# Swapping side chains on a minibinder for a BadM/Rrf2 regulator

The target was a bacterial transcriptional regulator of the BadM/Rrf2 family.

Target sequence: MNGIFQVSEAISLALHGMGILALAGKRMRIREMAKAVEASEAHMAKVFQRLVRAGLVGSVRGPAGGFELLKKPSEISLYVVYRAIEGDLRPKSCVLGLSRCPFRECMFGDFPNRVYEEFTDHLKSRSLGELVGFEDETSGRGWIDGSQGNAQDNNHRQG

Starting binder sequence: SEEVVRLFEELMEIAREYEFPRRVYNNFRSQREMARQGDPGLNYMARMFRNLFEALANQETGEQKRVFERMVAIYDRIIALVRAAQS

Predicted complex (target, then binder):
Amino acid sequence: MNGIFQVSEAISLALHGMGILALAGKRMRIREMAKAVEASEAHMAKVFQRLVRAGLVGSVRGPAGGFELLKKPSEISLYVVYRAIEGDLRPKSCVLGLSRCPFRECMFGDFPNRVYEEFTDHLKSRSLGELVGFEDETSGRGWIDGSQGNAQDNNHRQG
Amino acid sequence: SEEVVRLFEELMEIAREYEFPRRVYNNFRSQREMARQGDPGLNYMARMFRNLFEALANQETGEQKRVFERMVAIYDRIIALVRAAQS
Repeated sequence: MNGIFQVSEAISLALHGMGILALAGKRMRIREMAKAVEASEAHMAKVFQRLVRAGLVGSVRGPAGGFELLKKPSEISLYVVYRAIEGDLRPKSCVLGLSRCPFRECMFGDFPNRVYEEFTDHLKSRSLGELVGFEDETSGRGWIDGSQGNAQDNNHRQG
Repeated sequence: SEEVVRLFEELMEIAREYEFPRRVYNNFRSQREMARQGDPGLNYMARMFRNLFEALANQETGEQKRVFERMVAIYDRIIALVRAAQS
């Protein structure tokens, strides 16, 4: 248990894996992403299949294949990533998991809903782009060397 | 430590010289600040970036490969120093 909220390993892998794709700015294989975040390939692959189903990541097969972001990092809210992995996790009827509450009123009142709303509002207010320091641009850039696109990267430097 | 800070400044200089994307330069600057503050998260960030540059080097040839390999070497030094300071 880490802190008052449990963030699943799947959410961590999704955010860090998508962060790696955003930083790289190019397609990456699952093995490479898994190594970068120090996770198993099998677990990372399962997480990324959920991201593919959600339309956040594309998958390309073959020797030059791998995964890539389908939207600009600035257009991907952390809430959309959270929802893609956990689904709609609005608190159920009972925090304790009881099918029937033995009390006349819930001992927690509306507190679980308020916590959920604050949590999801925070995620909606943040983007993957903010998380990785991505600056919006009109064209994809490769890295330096041998690429004609390297000359364009000067326009995106900020101190 | 001051040596770790200097190594991040070397990474930033390489990023500027070779026209790395702004997002990369900004992350080096952020990690340098973590080093100045003794932030315990620096170890994980440095390992993640080290492994990212290794993956990028493996996808490339020529000078681009050599530059990424240089970044890996610098990160290996950073990681060693960060671990030594925590022992």

All structures and outcomes here were computed from predicted interfaces rather than measured.

## 1. F20I and M45K

The first mutant carried F20I and M45K, and its predicted affinity for the target rose. In a binder loop, F20 had rested against target W143, whereas the smaller, branched I20 reached both W143 and I144. Position 45, in helix 3, made no lasting target contact as methionine or lysine. A better hydrophobic fit at position 20 was a plausible explanation, but neither swap was tested alone. Both entered the parent sequence, the design on which the next mutant was built.

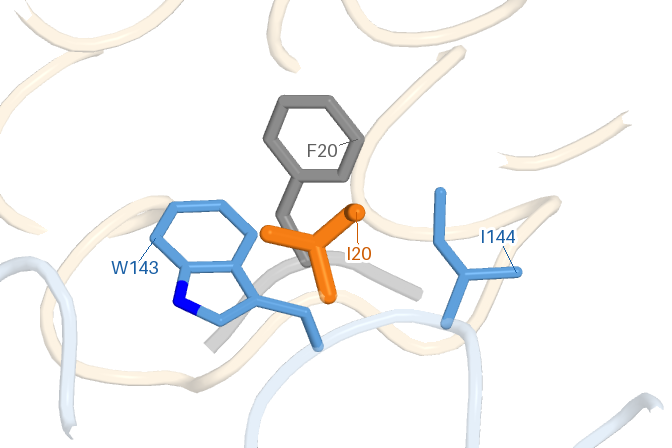
F20I beside target W143 and I144, with the old side chain gray, the new one orange and target residues blue. These views use one predicted model apiece and draw its polar contacts as dashes; the text follows the consensus of the predictions, so the two can differ.

## 2. E63F

E63F likely left complex formation unaffected. The glutamate, in binder helix 4, had no consistent partner, while the phenylalanine lay against target I144. Although the two nonpolar side chains suited each other, the added contact brought no clear predicted gain, and the parent sequence kept E63.

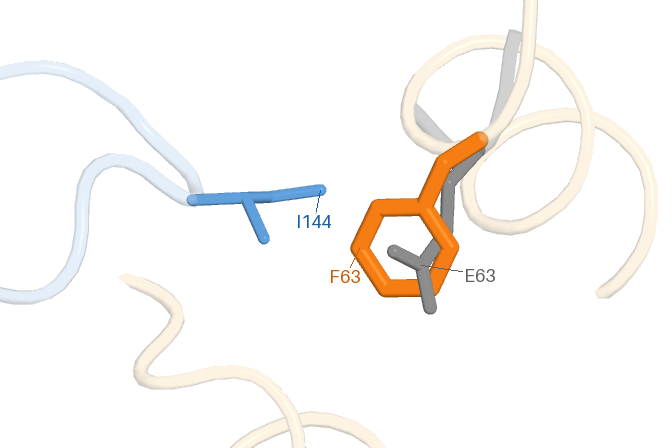
E63F near target I144, with the old binder laid onto the new pose.

## 3. N26Y and R47V

Relative to the parent sequence, N26Y with R47V reduced predicted binding. In binder helix 2, N26 had grazed target G133 and E135, and the tyrosine only brushed R157. In helix 3, R47 had formed a salt bridge with target E38, which the short, uncharged valine gave up for a faint contact with H16.

The binder also shifted. Its Y44, L52 and L56 gained contacts, but its R23 lost a hydrogen bond to the target A22 backbone and its M48 left target I20. The missing salt bridge may have mattered, though the swaps could not be judged separately. Both were dropped.

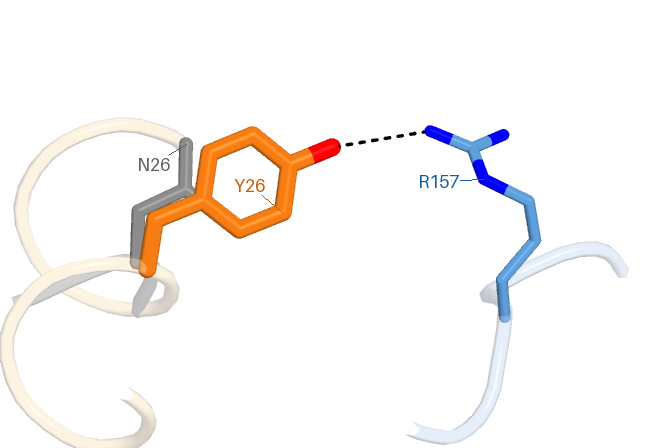
N26Y near target R157, with the old binder laid onto the new pose.

## 4. Q59K

With Q59K, the binder's computed affinity rose. The glutamine in helix 3 had hydrogen-bonded to target E32. Lysine made this a salt bridge and also lay against target M28, a combination suited to its charged tip and hydrocarbon stem. These gains apparently outweighed the contacts lost between binder Y18 and I20 and target I144, and between binder L52 and target M28. K59 joined the parent sequence.

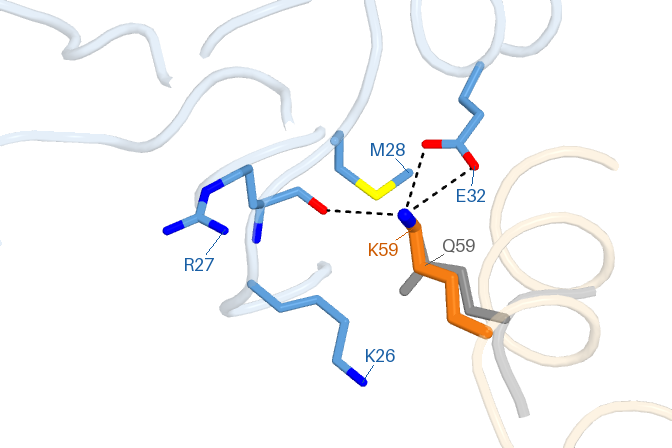
Q59K with target K26, R27, M28 and E32.

## 5. E19G

E19G was predicted to leave complex formation about the same. The binder's loop glutamate had formed a salt bridge with target R141, while glycine, lacking a side chain, only skimmed target W143. The bridge therefore seemed to contribute little, as is common for charge pairs exposed to water. E19 stayed.

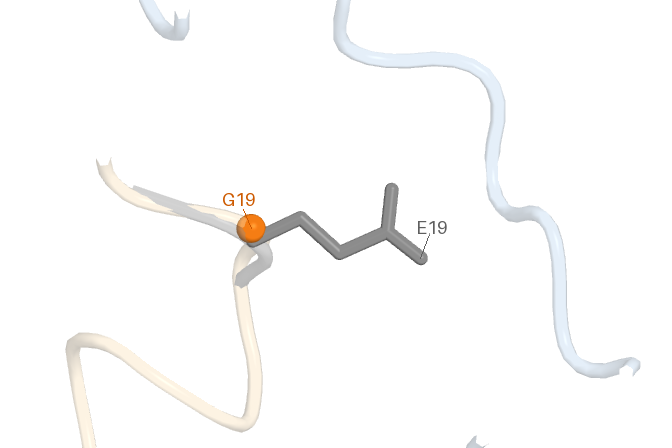
E19G, with the old binder laid onto the new pose and no target residue close enough to draw.

## 6. L52Y

What L52Y did to predicted binding was reduce it sharply. The leucine in binder helix 3 had nestled against I20 and L23, two hydrophobic residues on a target helix. With tyrosine, the complex could not be modelled reliably, so its contacts were unknown. A rigid ring with a polar hydroxyl was probably a poor match for this snug, nonpolar site. The parent sequence retained L52.

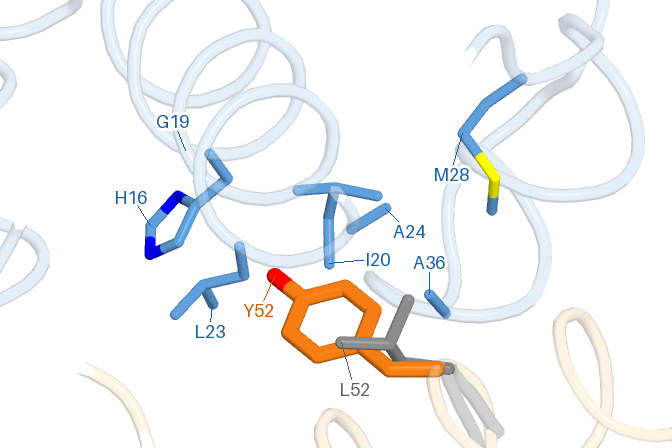
L52Y among target H16, G19, I20, L23, A24, M28 and A36, with the mutant laid onto the parent's pose.

## 7. R22Y

When the binder was modified through R22Y, its modelled affinity held steady. The arginine in helix 2 had leaned on target E135 and W143. Tyrosine instead met target Q148 and hydrogen-bonded to it, while binder P21 lost touch with W143. One set of contacts seemed to replace another of similar worth, and the swap was not kept.

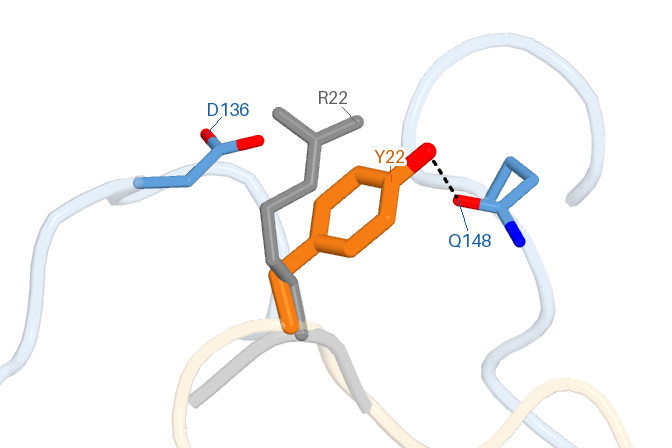
R22Y with target D136 and Q148, the old binder laid onto the new pose.

## 8. Y25W and L56F

Together, Y25W and L56F likely disfavored complex formation. Y25, in binder helix 2, had touched target W143, but tryptophan found no regular partner. In helix 3, L56 had rested on target K26, and the larger phenylalanine reached A24 and W143 as well. Binder L52 regained target M28 as binder K59 lost it.

The extra bulk may have disturbed the fit around K59, but the contacts did not settle which swap was responsible. Neither was carried forward.

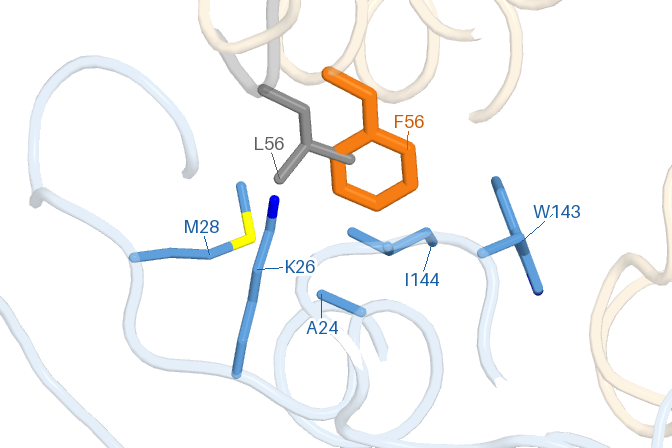
L56F with target A24, K26, M28, W143 and I144.

## 9. E19D

Compared with the parent sequence, E19D did essentially nothing to predicted binding. Aspartate kept the binder loop's negative charge on a shorter side chain but lost the salt bridge to target R141. Elsewhere, binder Q64 picked up a contact with target I144. As with glycine, the bridge appeared dispensable. The parent sequence was unchanged.

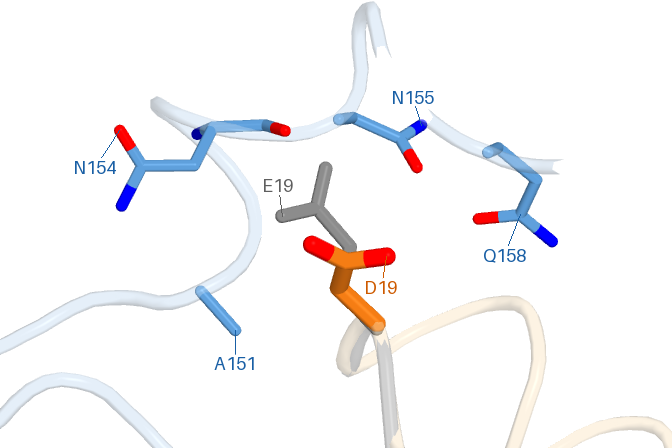
E19D with target A151, N154, N155 and Q158, the old binder laid onto the new pose.

## 10. V24F

Through V24F, the binder gained predicted affinity. The valine in helix 2 had scarcely reached target L23, whereas phenylalanine settled against it. The pose shifted, bringing binder L52 onto target A24 and taking binder I20 off target W143. The ring probably filled spare room beside L23, extending the hydrophobic contact with that helix. F24 became part of the parent sequence.

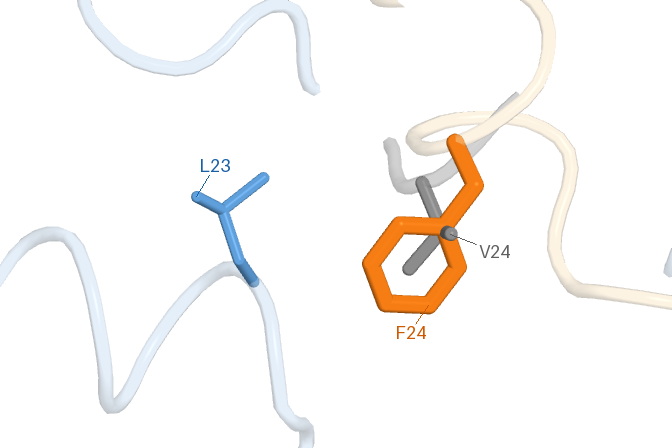
V24F beside target L23.

## 11. E60N

E60N probably had no real effect on complex formation. In the loop after binder helix 3, E60 had formed a salt bridge with target K26, which the neutral asparagine only grazed. A negative charge thus seemed optional here. The parent sequence kept E60.

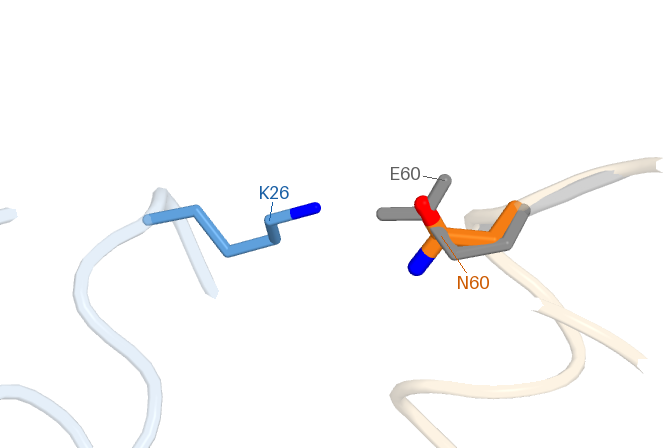
E60N near target K26, with the old binder laid onto the new pose.

## 12. R23M and E54R

The mutant carrying R23M and E54R was predicted to bind less well than the parent sequence. R23, in binder helix 2, had hydrogen-bonded to the backbone of target A22, L23 and A24 while lying against L23 and F134. Arginine suits such a helix end, where carbonyl oxygens lack partners. Methionine touched target A22, L23, V132, G133 and F134 but made none of those bonds.

In helix 3, E54R removed a salt bridge with target K35 and left the arginine without a steady partner. The pose moved, parting binder M48 from target A36, and binder R50 and N51 from target K35. Either polar loss could have explained the decline, and both swaps were discarded.

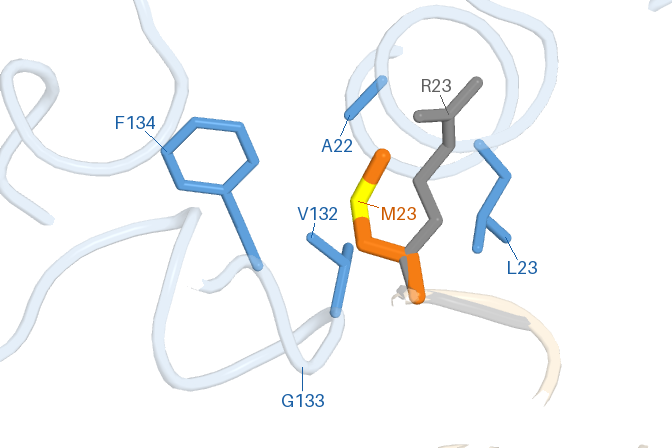
R23M with target A22, L23, V132, G133 and F134, the old binder laid onto the new pose.

## 13. R23T and N51V

With R23T and N51V, computed affinity fell steeply. Threonine was probably too short to reproduce the bonds from binder R23 to the target backbone. In helix 3, N51 had contacted target K35 and A36 and hydrogen-bonded to the K35 backbone, which a valine side chain cannot do. No trustworthy pose emerged, so losing two anchors at once remained only a possible explanation. Neither swap was kept.

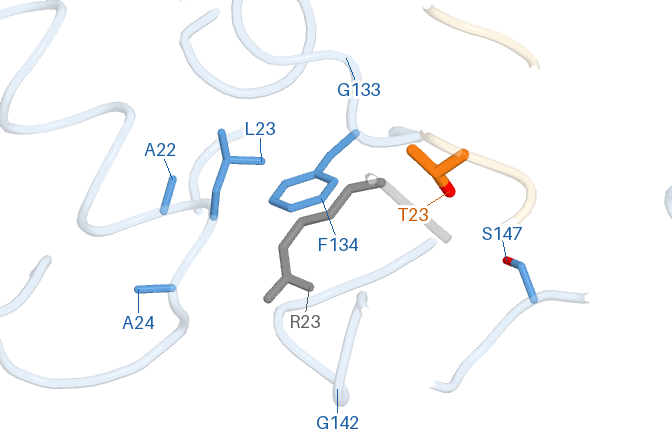
R23T with target A22, L23, A24, G133, F134, G142 and S147.

## 14. E60R

E60R likely disfavored complex formation. The binder loop's salt bridge with target K26 gave way to two neighboring positive charges, although the arginine did reach target W143. As the pose shifted, binder M48, N51 and L52 lost contact with target A36, K35 and A24, respectively. Since neutral asparagine had been tolerated, repulsion or added bulk was a likelier cause than the missing bridge. E60 remained.

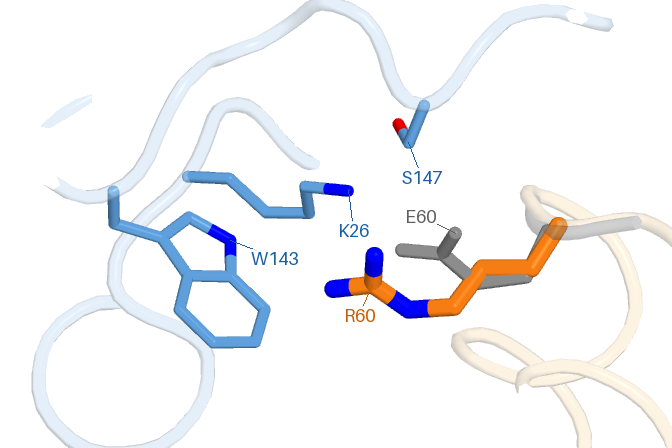
E60R with target K26, W143 and S147, the old binder laid onto the new pose.

## 15. Y25T

Y25T made essentially no difference to modelled binding. In this parent sequence, Y25 in binder helix 2 no longer had a steady target contact, and threonine made none either. The pose shifted, but the position appeared to contribute little. The swap was not adopted.

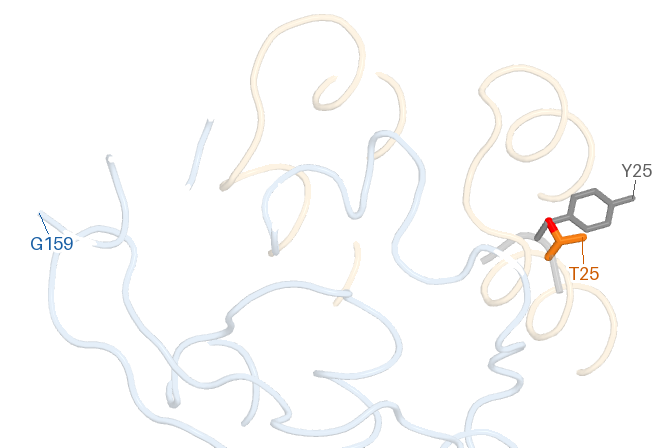
Y25T with target G159.

## What the predictions favored

The best design was mutant 10, which combined F20I, M45K, Q59K and V24F. It had a confidently modelled interface and far better predicted binding than the starting binder.

Final binder sequence: SEEVVRLFEELMEIAREYEIPRRFYNNFRSQREMARQGDPGLNYKARMFRNLFEALANKETGEQKRVFERMVAIYDRIIALVRAAQS

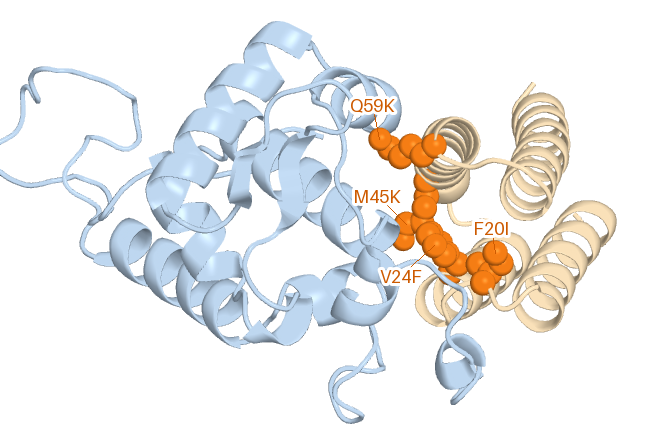
The final complex, with the target pale blue, the binder pale orange and side chains that differ from the start as orange spheres.

The predictions favored a hydrophobic center, with binder F24, M48, F49, L52 and L56 covering target I20, L23, A24 and A36. Size depended on position: phenylalanine was preferred to valine at 24, but leucine was strongly preferred to tyrosine at 52.

Around that center, hydrogen-bond donors met the target backbone: binder R23 at A22 through A24, N26 at G133, N27 at V132, Y44 at V37 and N51 at K35. Binder K59 paired with target E32, R47 with E38, and E54 with K35. Of these polar positions, only 59 was tested alone, so the case for keeping R23, N26, R47, N51 and E54 rested on paired swaps.

The models argued against a bulky polar ring at binder position 52, arginine at 60 beside target K26, and the combination of Y25W and L56F. They gave little reward for reaching toward target R141, I144 or Q148, and favored a close fit around target L23 with well-matched polar partners at its rim.